User: What chemical problem does this site on the Burkholderia nucleotide pyrophosphohydrolase pose for an antibody Fv?

Target: MMAEEKKVLPRPLNPGEEQLQLPENPTLHDFQDYVVKLKEIRGFKNEKKNAFILLTKELGDLAQAMRETWPDNENLSPDTQHVIGLKLADIFVYLLDLASQHDVSLEPAFREREEINKRREWDAAHRA

Starting design: VH: EVQLVESGGGLVQPGGSLRLSCSASGFTFSDYTMHWVRQVPGKGLVWISFTSRTGRSTAYADSVRGRFIISRDNAKNTLYLEMNNLRGEDTAVYYCARWGFLLNDWGQGTLVTVSS VL: DIQLTQSPDSLAVSLGERATINCKSSQSLLRKLVKLNALNWYQQRPGQPPRLLIHWAYLRASGVPDRFSGSGFGTDFTLTITSLQAEDVAIYYCQQFKGKVYTFGQGTKLEIK

Predicted complex (target, then binder):
Amino acid sequence: MMAEEKKVLPRPLNPGEEQLQLPENPTLHDFQDYVVKLKEIRGFKNEKKNAFILLTKELGDLAQAMRETWPDNENLSPDTQHVIGLKLADIFVYLLDLASQHDVSLEPAFREREEINKRREWDAAHRA
Amino acid sequence: EVQLVESGGGLVQPGGSLRLSCSASGFTFSDYTMHWVRQVPGKGLVWISFTSRTGRSTAYADSVRGRFIISRDNAKNTLYLEMNNLRGEDTAVYYCARWGFLLNDWGQGTLVTVSS
Amino acid sequence: DIQLTQSPDSLAVSLGERATINCKSSQSLLRKLVKLNALNWYQQRPGQPPRLLIHWAYLRASGVPDRFSGSGFGTDFTLTITSLQAEDVAIYYCQQFKGKVYTFGQGTKLEIK
């Protein structure tokens, strides 16, 4: 049997990390800006490839968490909801990071995609 | 400011029914899982039930399953607990609580007394 | 259901000293996908609803002083209060959220000696 993780104490914050905050009712720009700042404070390098790899790992973890609701389990337990929420937040951080690393502002991109989609013909797979 | 206000408690005979309400304000009610927790005066906390943000998922403690029904009306920002076939051991202060990723908000509680 | 047993049931500690409260779970509370233990600690002062102190076994909730700390893993967890103050007189509960139903420990009453 693999040993369980030992007691974990909270790490000390990096310099400047306690000032890292989201404003009330944050915009997508605010989220992107937050992620840029957290990378600087935590010393994360420019790693587009690595960020994408980590995103795919988190998608896999999300899929595993979602399997707890399959096949006929329509009741989402608070524990599973909590885990799914944390994994979705992890995925969101990597999406924000990839957007910022490619000089993409997510809000305008989303607005343009939706204008295109309003005129799009959808196939059966999307309607399912 | 987050506020949760329970109402509908009172004295009821064994075998009777009672409906509790919890009025929510100061946050987007429809974004959060809501819970009922009870506490017999002078005793510990006992979790009763939860409902997901849409009301689609629910769960109950064994002691109340089949007798209590949790529900919510997101248009009215209100959580409900319908209590049927009440017993003496259901006597307690009933709290509604907002539990998401960090449970921080509890109401003041409403007392339910089941006595003949 | 996952059962939680706290110890001691009550304790009296002098102002400025350390209080230690233990919580033992009948099953592991480890959520492997997130590598976190699904255990909270609550404080309930007389006549008040409970207040969250510690989330995921060790994370202090917003507004909770540094003198409160949580630790533990799997089935064994500890709440530690250093530099005890008069306002810390309360009943403390551990609570698990790994199971399909939540459960609380029986509570530990903390008093000033």

Reply: The site spans helices and loops where acidic and polar side chains sit among hydrophobic ones, so a binder must cover greasy patches while satisfying nearby charges. All structures and outcomes here are computed, with none tested experimentally.

Numbering is sequential along each chain. Binder residues carry VH or VL; the rest are the target's. Each trial is compared with the parent sequence, the best design so far.

User: Does VH W99D, in CDR-H3, weaken the interaction?

Reply: No, the predicted interaction tightens. The tryptophan has no steady target contact, whereas aspartate hydrogen-bonds to H82, plausibly giving that imidazole a polar partner. VL Y102 also gains a bond to the D79 backbone, though two packing contacts disappear elsewhere. The replacement enters the parent sequence.

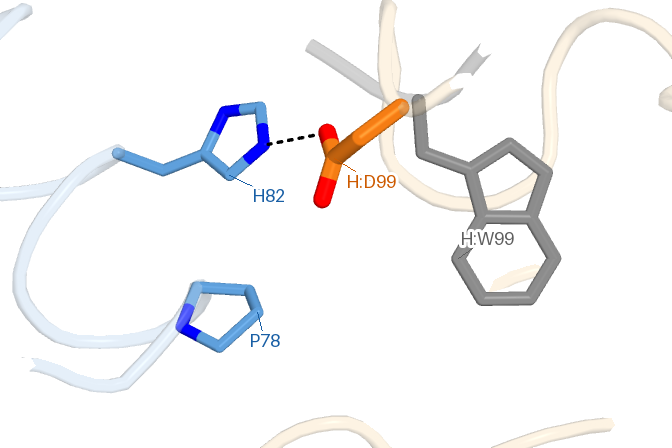
VH W99D near P78 and H82, with the old side chain gray, the new one orange and target residues blue. Only one of the repeated predictions is pictured each time, with dashes for its possible hydrogen bonds; a bond that most other predictions lack is treated as absent in the text.

User: Does VH F50Q, in CDR-H2, improve binding?

Reply: No, it is a predicted regression. Phenylalanine packs against S77 and P78, while glutamine keeps only P78, and two VL hydrogen bonds to D79 vanish. A flat ring probably covers this stretch better than a flexible amide.

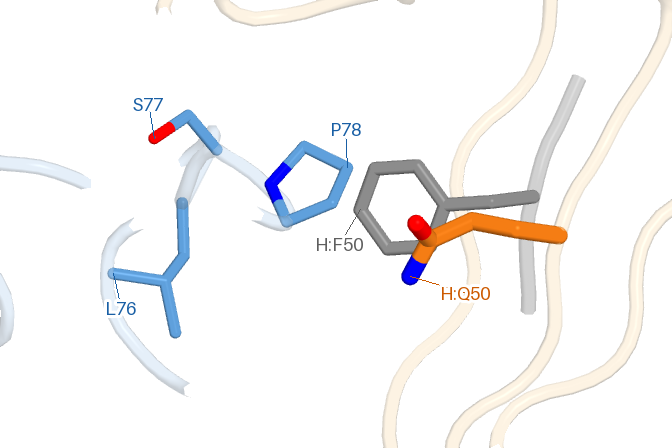
VH F50Q beside L76, S77 and P78.

User: True or false: the VL G99A variant, changed in CDR-L3, binds less tightly than the parent sequence.

Reply: True, much less tightly in the prediction. The glycine backbone hydrogen-bonds to S77 and D79, and with alanine no reliable binding arrangement emerges. A methyl group may crowd the loop or disfavor its backbone shape.

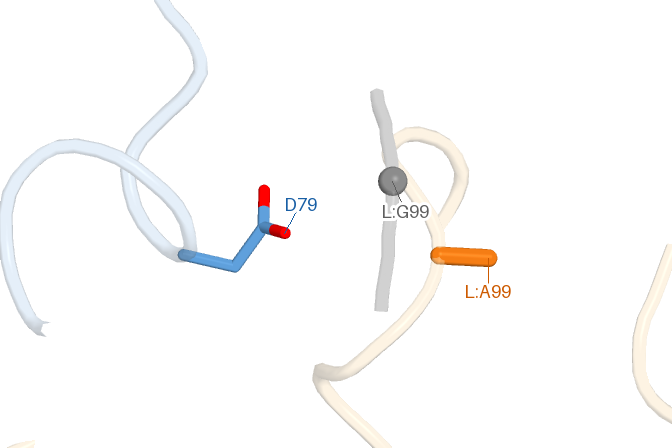
VL G99A near D79.

User: Can you tell me whether VL R31Y, in CDR-L1, damages the interface?

Reply: Yes, predicted binding suffers badly. Arginine forms salt bridges with E68 and D79 and packs against D79 and V83. The tyrosine variant cannot be placed with confidence, probably because a neutral ring leaves both carboxylates without their positive partner.

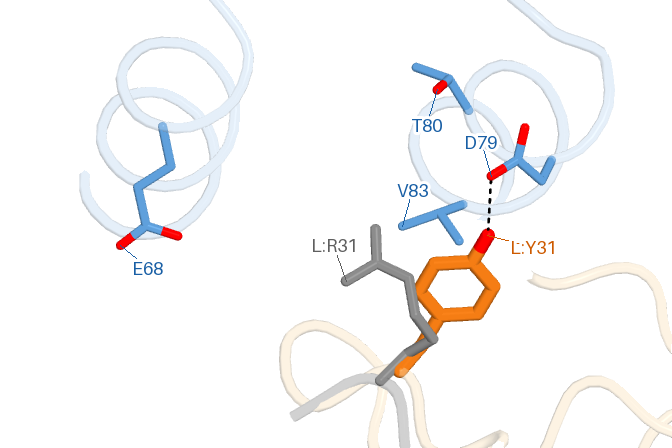
VL R31Y with E68, D79, T80 and V83.

User: Does VL Y102I, in CDR-L3, weaken the interaction?

Reply: No, the modeled interaction tightens. Tyrosine packs on P78 and bonds to the D79 backbone, while isoleucine only grazes P78. VH D99 gains packing against H82, so the smaller residue may let its neighbors settle, but the contacts do not fully explain the gain. This replacement joins the parent sequence.

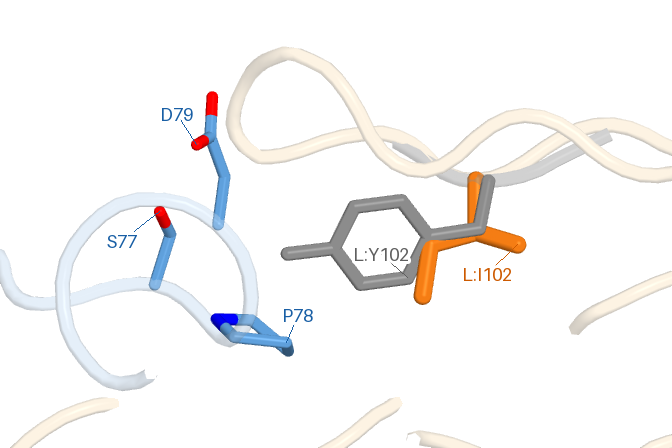
VL Y102I beside S77, P78 and D79.

User: Is VL G99S an improvement?

Reply: No, predicted binding declines. Glycine's backbone bond to D79 gives way to a faint touch from serine. VL R31 also stops packing on D79, and VH D99 on H82. The hydroxyl apparently cannot make up for disturbing this loop.

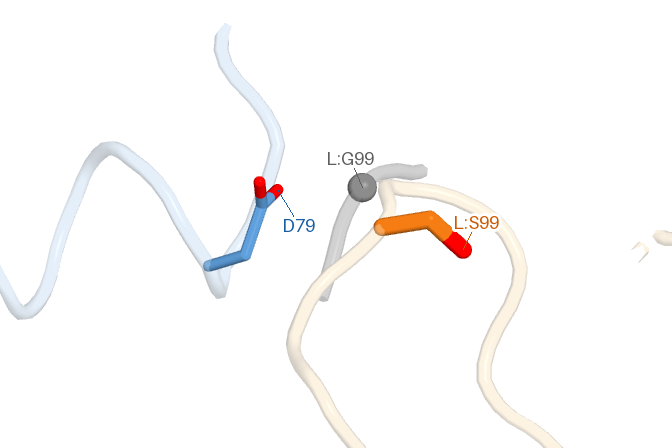
VL G99S near D79.

User: True or false: VL K100Q, in CDR-L3, loosens binding.

Reply: True, it is expected to bind less tightly. Lysine hydrogen-bonds to N75 and packs against N75 and S77, whereas glutamine retains only S77. Lysine's reach and charge may suit this loop, which also carries the acidic D72 and E74.

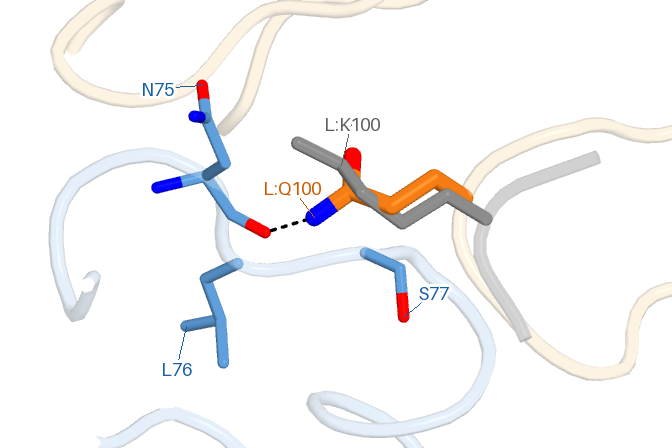
VL K100Q with N75, L76 and S77.

User: Would VL F97I, also in CDR-L3, damage the interface?

Reply: Yes, modeled binding suffers. Phenylalanine only brushes D79. Isoleucine packs on H82, but VH D99 loses its own packing there and VL G99 loses its bond to D79. The ring may matter mainly for positioning its neighbors.

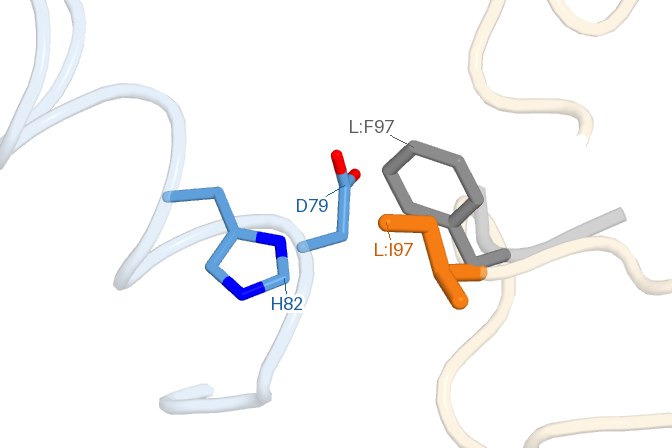
VL F97I with D79 and H82.

User: Does reverting with VH D99W weaken the interaction?

Reply: Yes, the computed interaction weakens. Aspartate bonds to and packs against H82, while tryptophan again finds no stable contact. VH F101 picks up contacts with H82 and G85, but these apparently do not compensate.

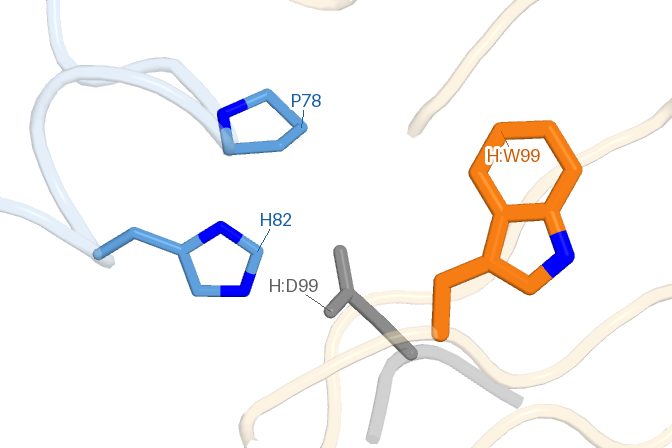
VH D99W near P78 and H82.

User: Does VH S57R, in CDR-H2, represent an improvement?

Reply: No, the prediction is a regression. Both residues pack on L76, but only serine hydrogen-bonds to the E74 backbone. A short hydroxyl seems to fit this loop better than a long cation, despite the nearby acid.

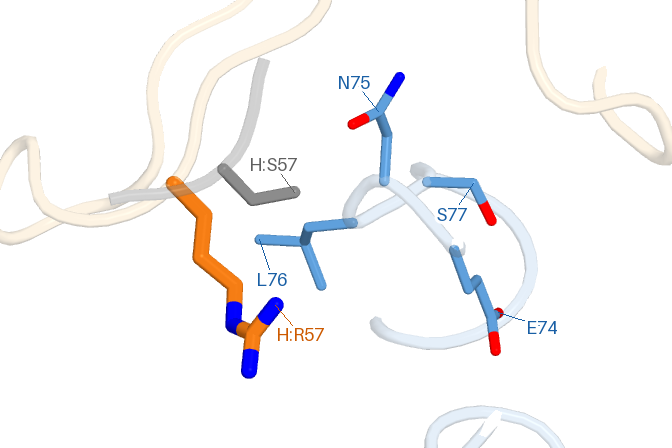
VH S57R alongside E74, N75, L76 and S77.

User: True or false: the VL G99D variant binds less tightly than the parent sequence.

Reply: True, and the predicted loss is large. Aspartate scarcely reaches D79 and the backbone bond is gone, although VH T58 gains one to N75. Charge repulsion may add to the cost, but alanine and serine also lose, suggesting that this position needs glycine's small size or flexibility.

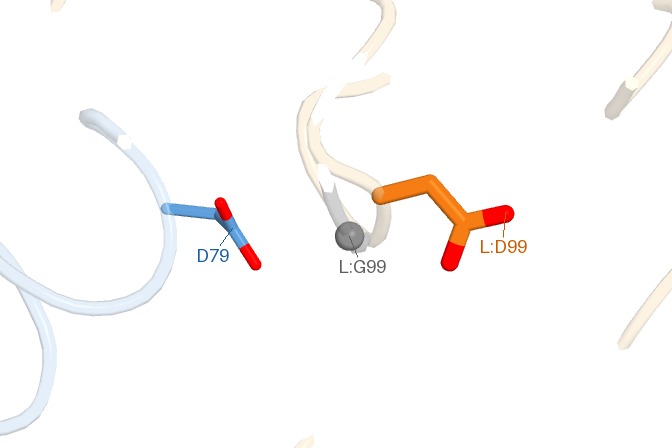
VL G99D near D79.

User: Can you say whether VH H35V, in CDR-H1, harms the interface?

Reply: Yes, predicted binding suffers severely. Histidine packs against P78, and the valine variant yields no trustworthy complex. The shorter side chain may leave a gap beside the proline or unsettle the binder's loops; one lost contact does not by itself explain so large a drop.

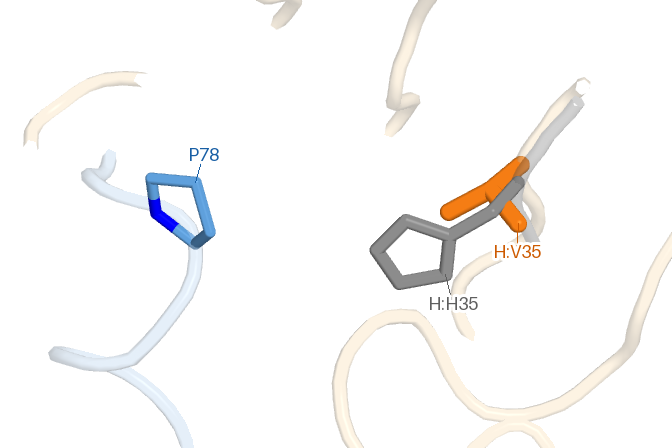
VH H35V beside P78.

User: Does VL R31E weaken the interaction?

Reply: Yes, it greatly weakens the modeled interaction. Glutamate puts a negative charge where arginine bridges E68 and D79, and no dependable bound structure results. Since neutral tyrosine also fares badly, losing the salt bridges is the likely common cause.

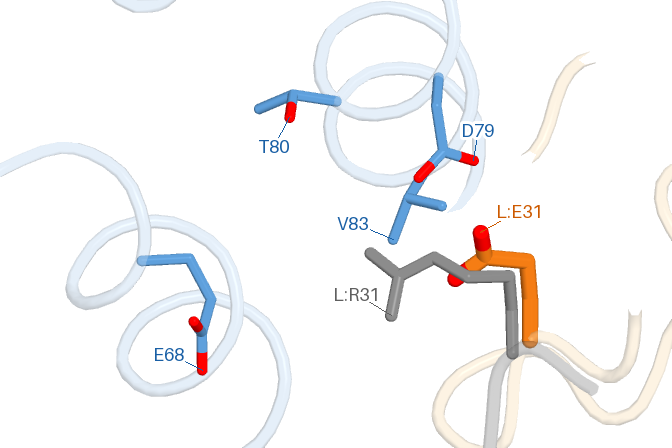
VL R31E with E68, D79, T80 and V83.

User: Does VH T33S, in CDR-H1, improve binding?

Reply: Yes, it is a predicted improvement. Serine keeps threonine's hydrogen bond to Q81. VH F50 now packs on Q81 too, and VH S57 and the VH T58 backbone bond to N75. Dropping the methyl group may let CDR-H2 sit closer. The parent sequence takes this replacement.

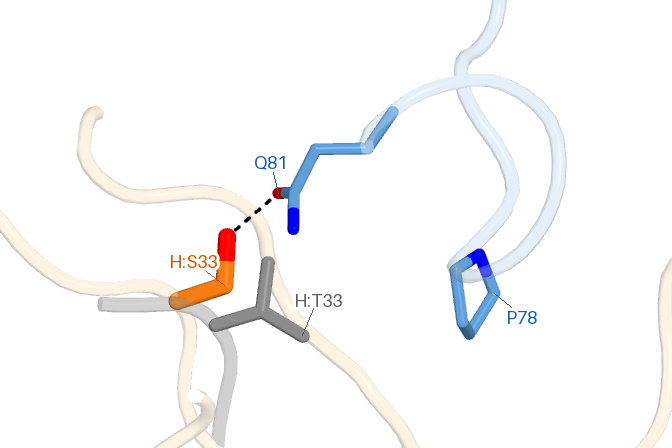
VH T33S with P78 and Q81.

User: True or false: VH D99E loosens binding.

Reply: True, the computed binding is less tight. Glutamate keeps the hydrogen bond to H82 but packs on P78 instead of H82. Contacts from VH F50 to Q81, VH T58 to N75 and VH L102 to H82 disappear. With the charge unchanged, the extra length probably displaces its neighbors.

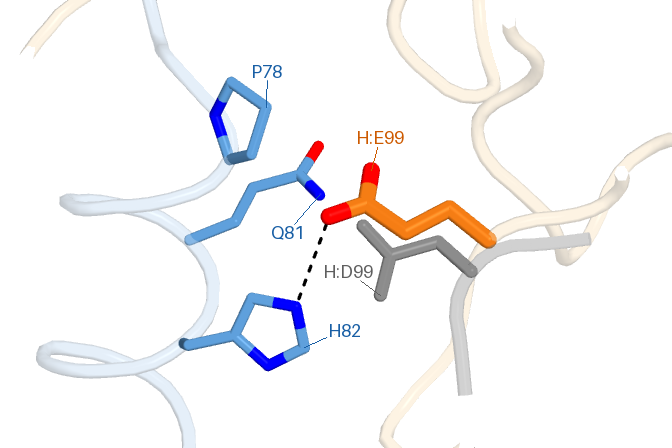
VH D99E among P78, Q81 and H82.

User: Would VH F101H, in CDR-H3, damage the interface?

Reply: No, predicted binding holds about level. Either ring makes only slight contact with H82, which may explain the tolerance. The parent sequence keeps phenylalanine.

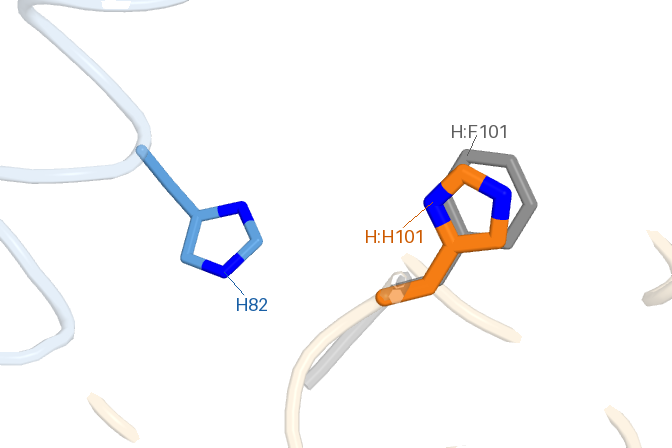
VH F101H near H82.

User: Which design comes out best?

Reply: The one combining VH W99D, VL Y102I and VH T33S. Its predicted binding is far better than that of the starting design, with moderate confidence in the modeled interface.

Final design: VH: EVQLVESGGGLVQPGGSLRLSCSASGFTFSDYSMHWVRQVPGKGLVWISFTSRTGRSTAYADSVRGRFIISRDNAKNTLYLEMNNLRGEDTAVYYCARDGFLLNDWGQGTLVTVSS VL: DIQLTQSPDSLAVSLGERATINCKSSQSLLRKLVKLNALNWYQQRPGQPPRLLIHWAYLRASGVPDRFSGSGFGTDFTLTITSLQAEDVAIYYCQQFKGKVITFGQGTKLEIK

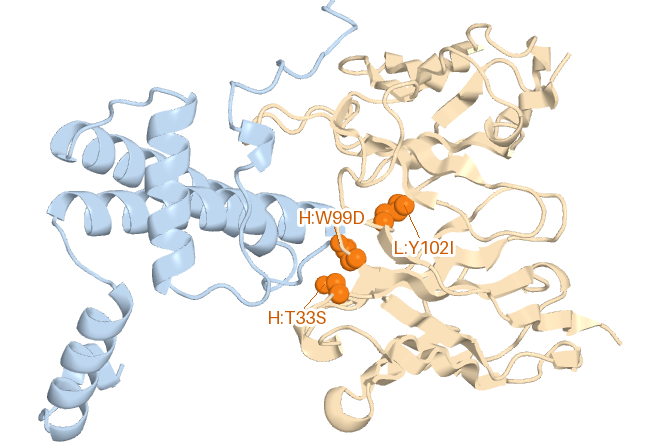
The whole final complex, with the target pale blue, the binder pale orange and side chains that differ from the start as orange spheres.

User: What does this target want from a binder?

Reply: The predictions favor arginine at VL 31 to bridge E68 and D79, and glycine at VL 99 so the backbone can bond to S77 and D79. Around P78, they favor rings at VH 35 and VH 50, with isoleucine over tyrosine at VL 102.

Short polar side chains suit the other hydrogen bonds: aspartate at VH 99 for H82, serine at VH 33 for Q81, and serine at VH 57 for the N75 loop. Lysine is preferred at VL 100, where it pairs with D72 in the final model, and phenylalanine at VL 97. VL L33, VL V34, VL W56 and VL Y58 add packing, though no trial tests them.

The predictions argue most strongly against removing the charge at VL 31, adding a side chain at VL 99, or shrinking VH 35 to valine. They also disfavor longer or bulkier residues at VH 57 and VH 99, even when the charge looks suitable.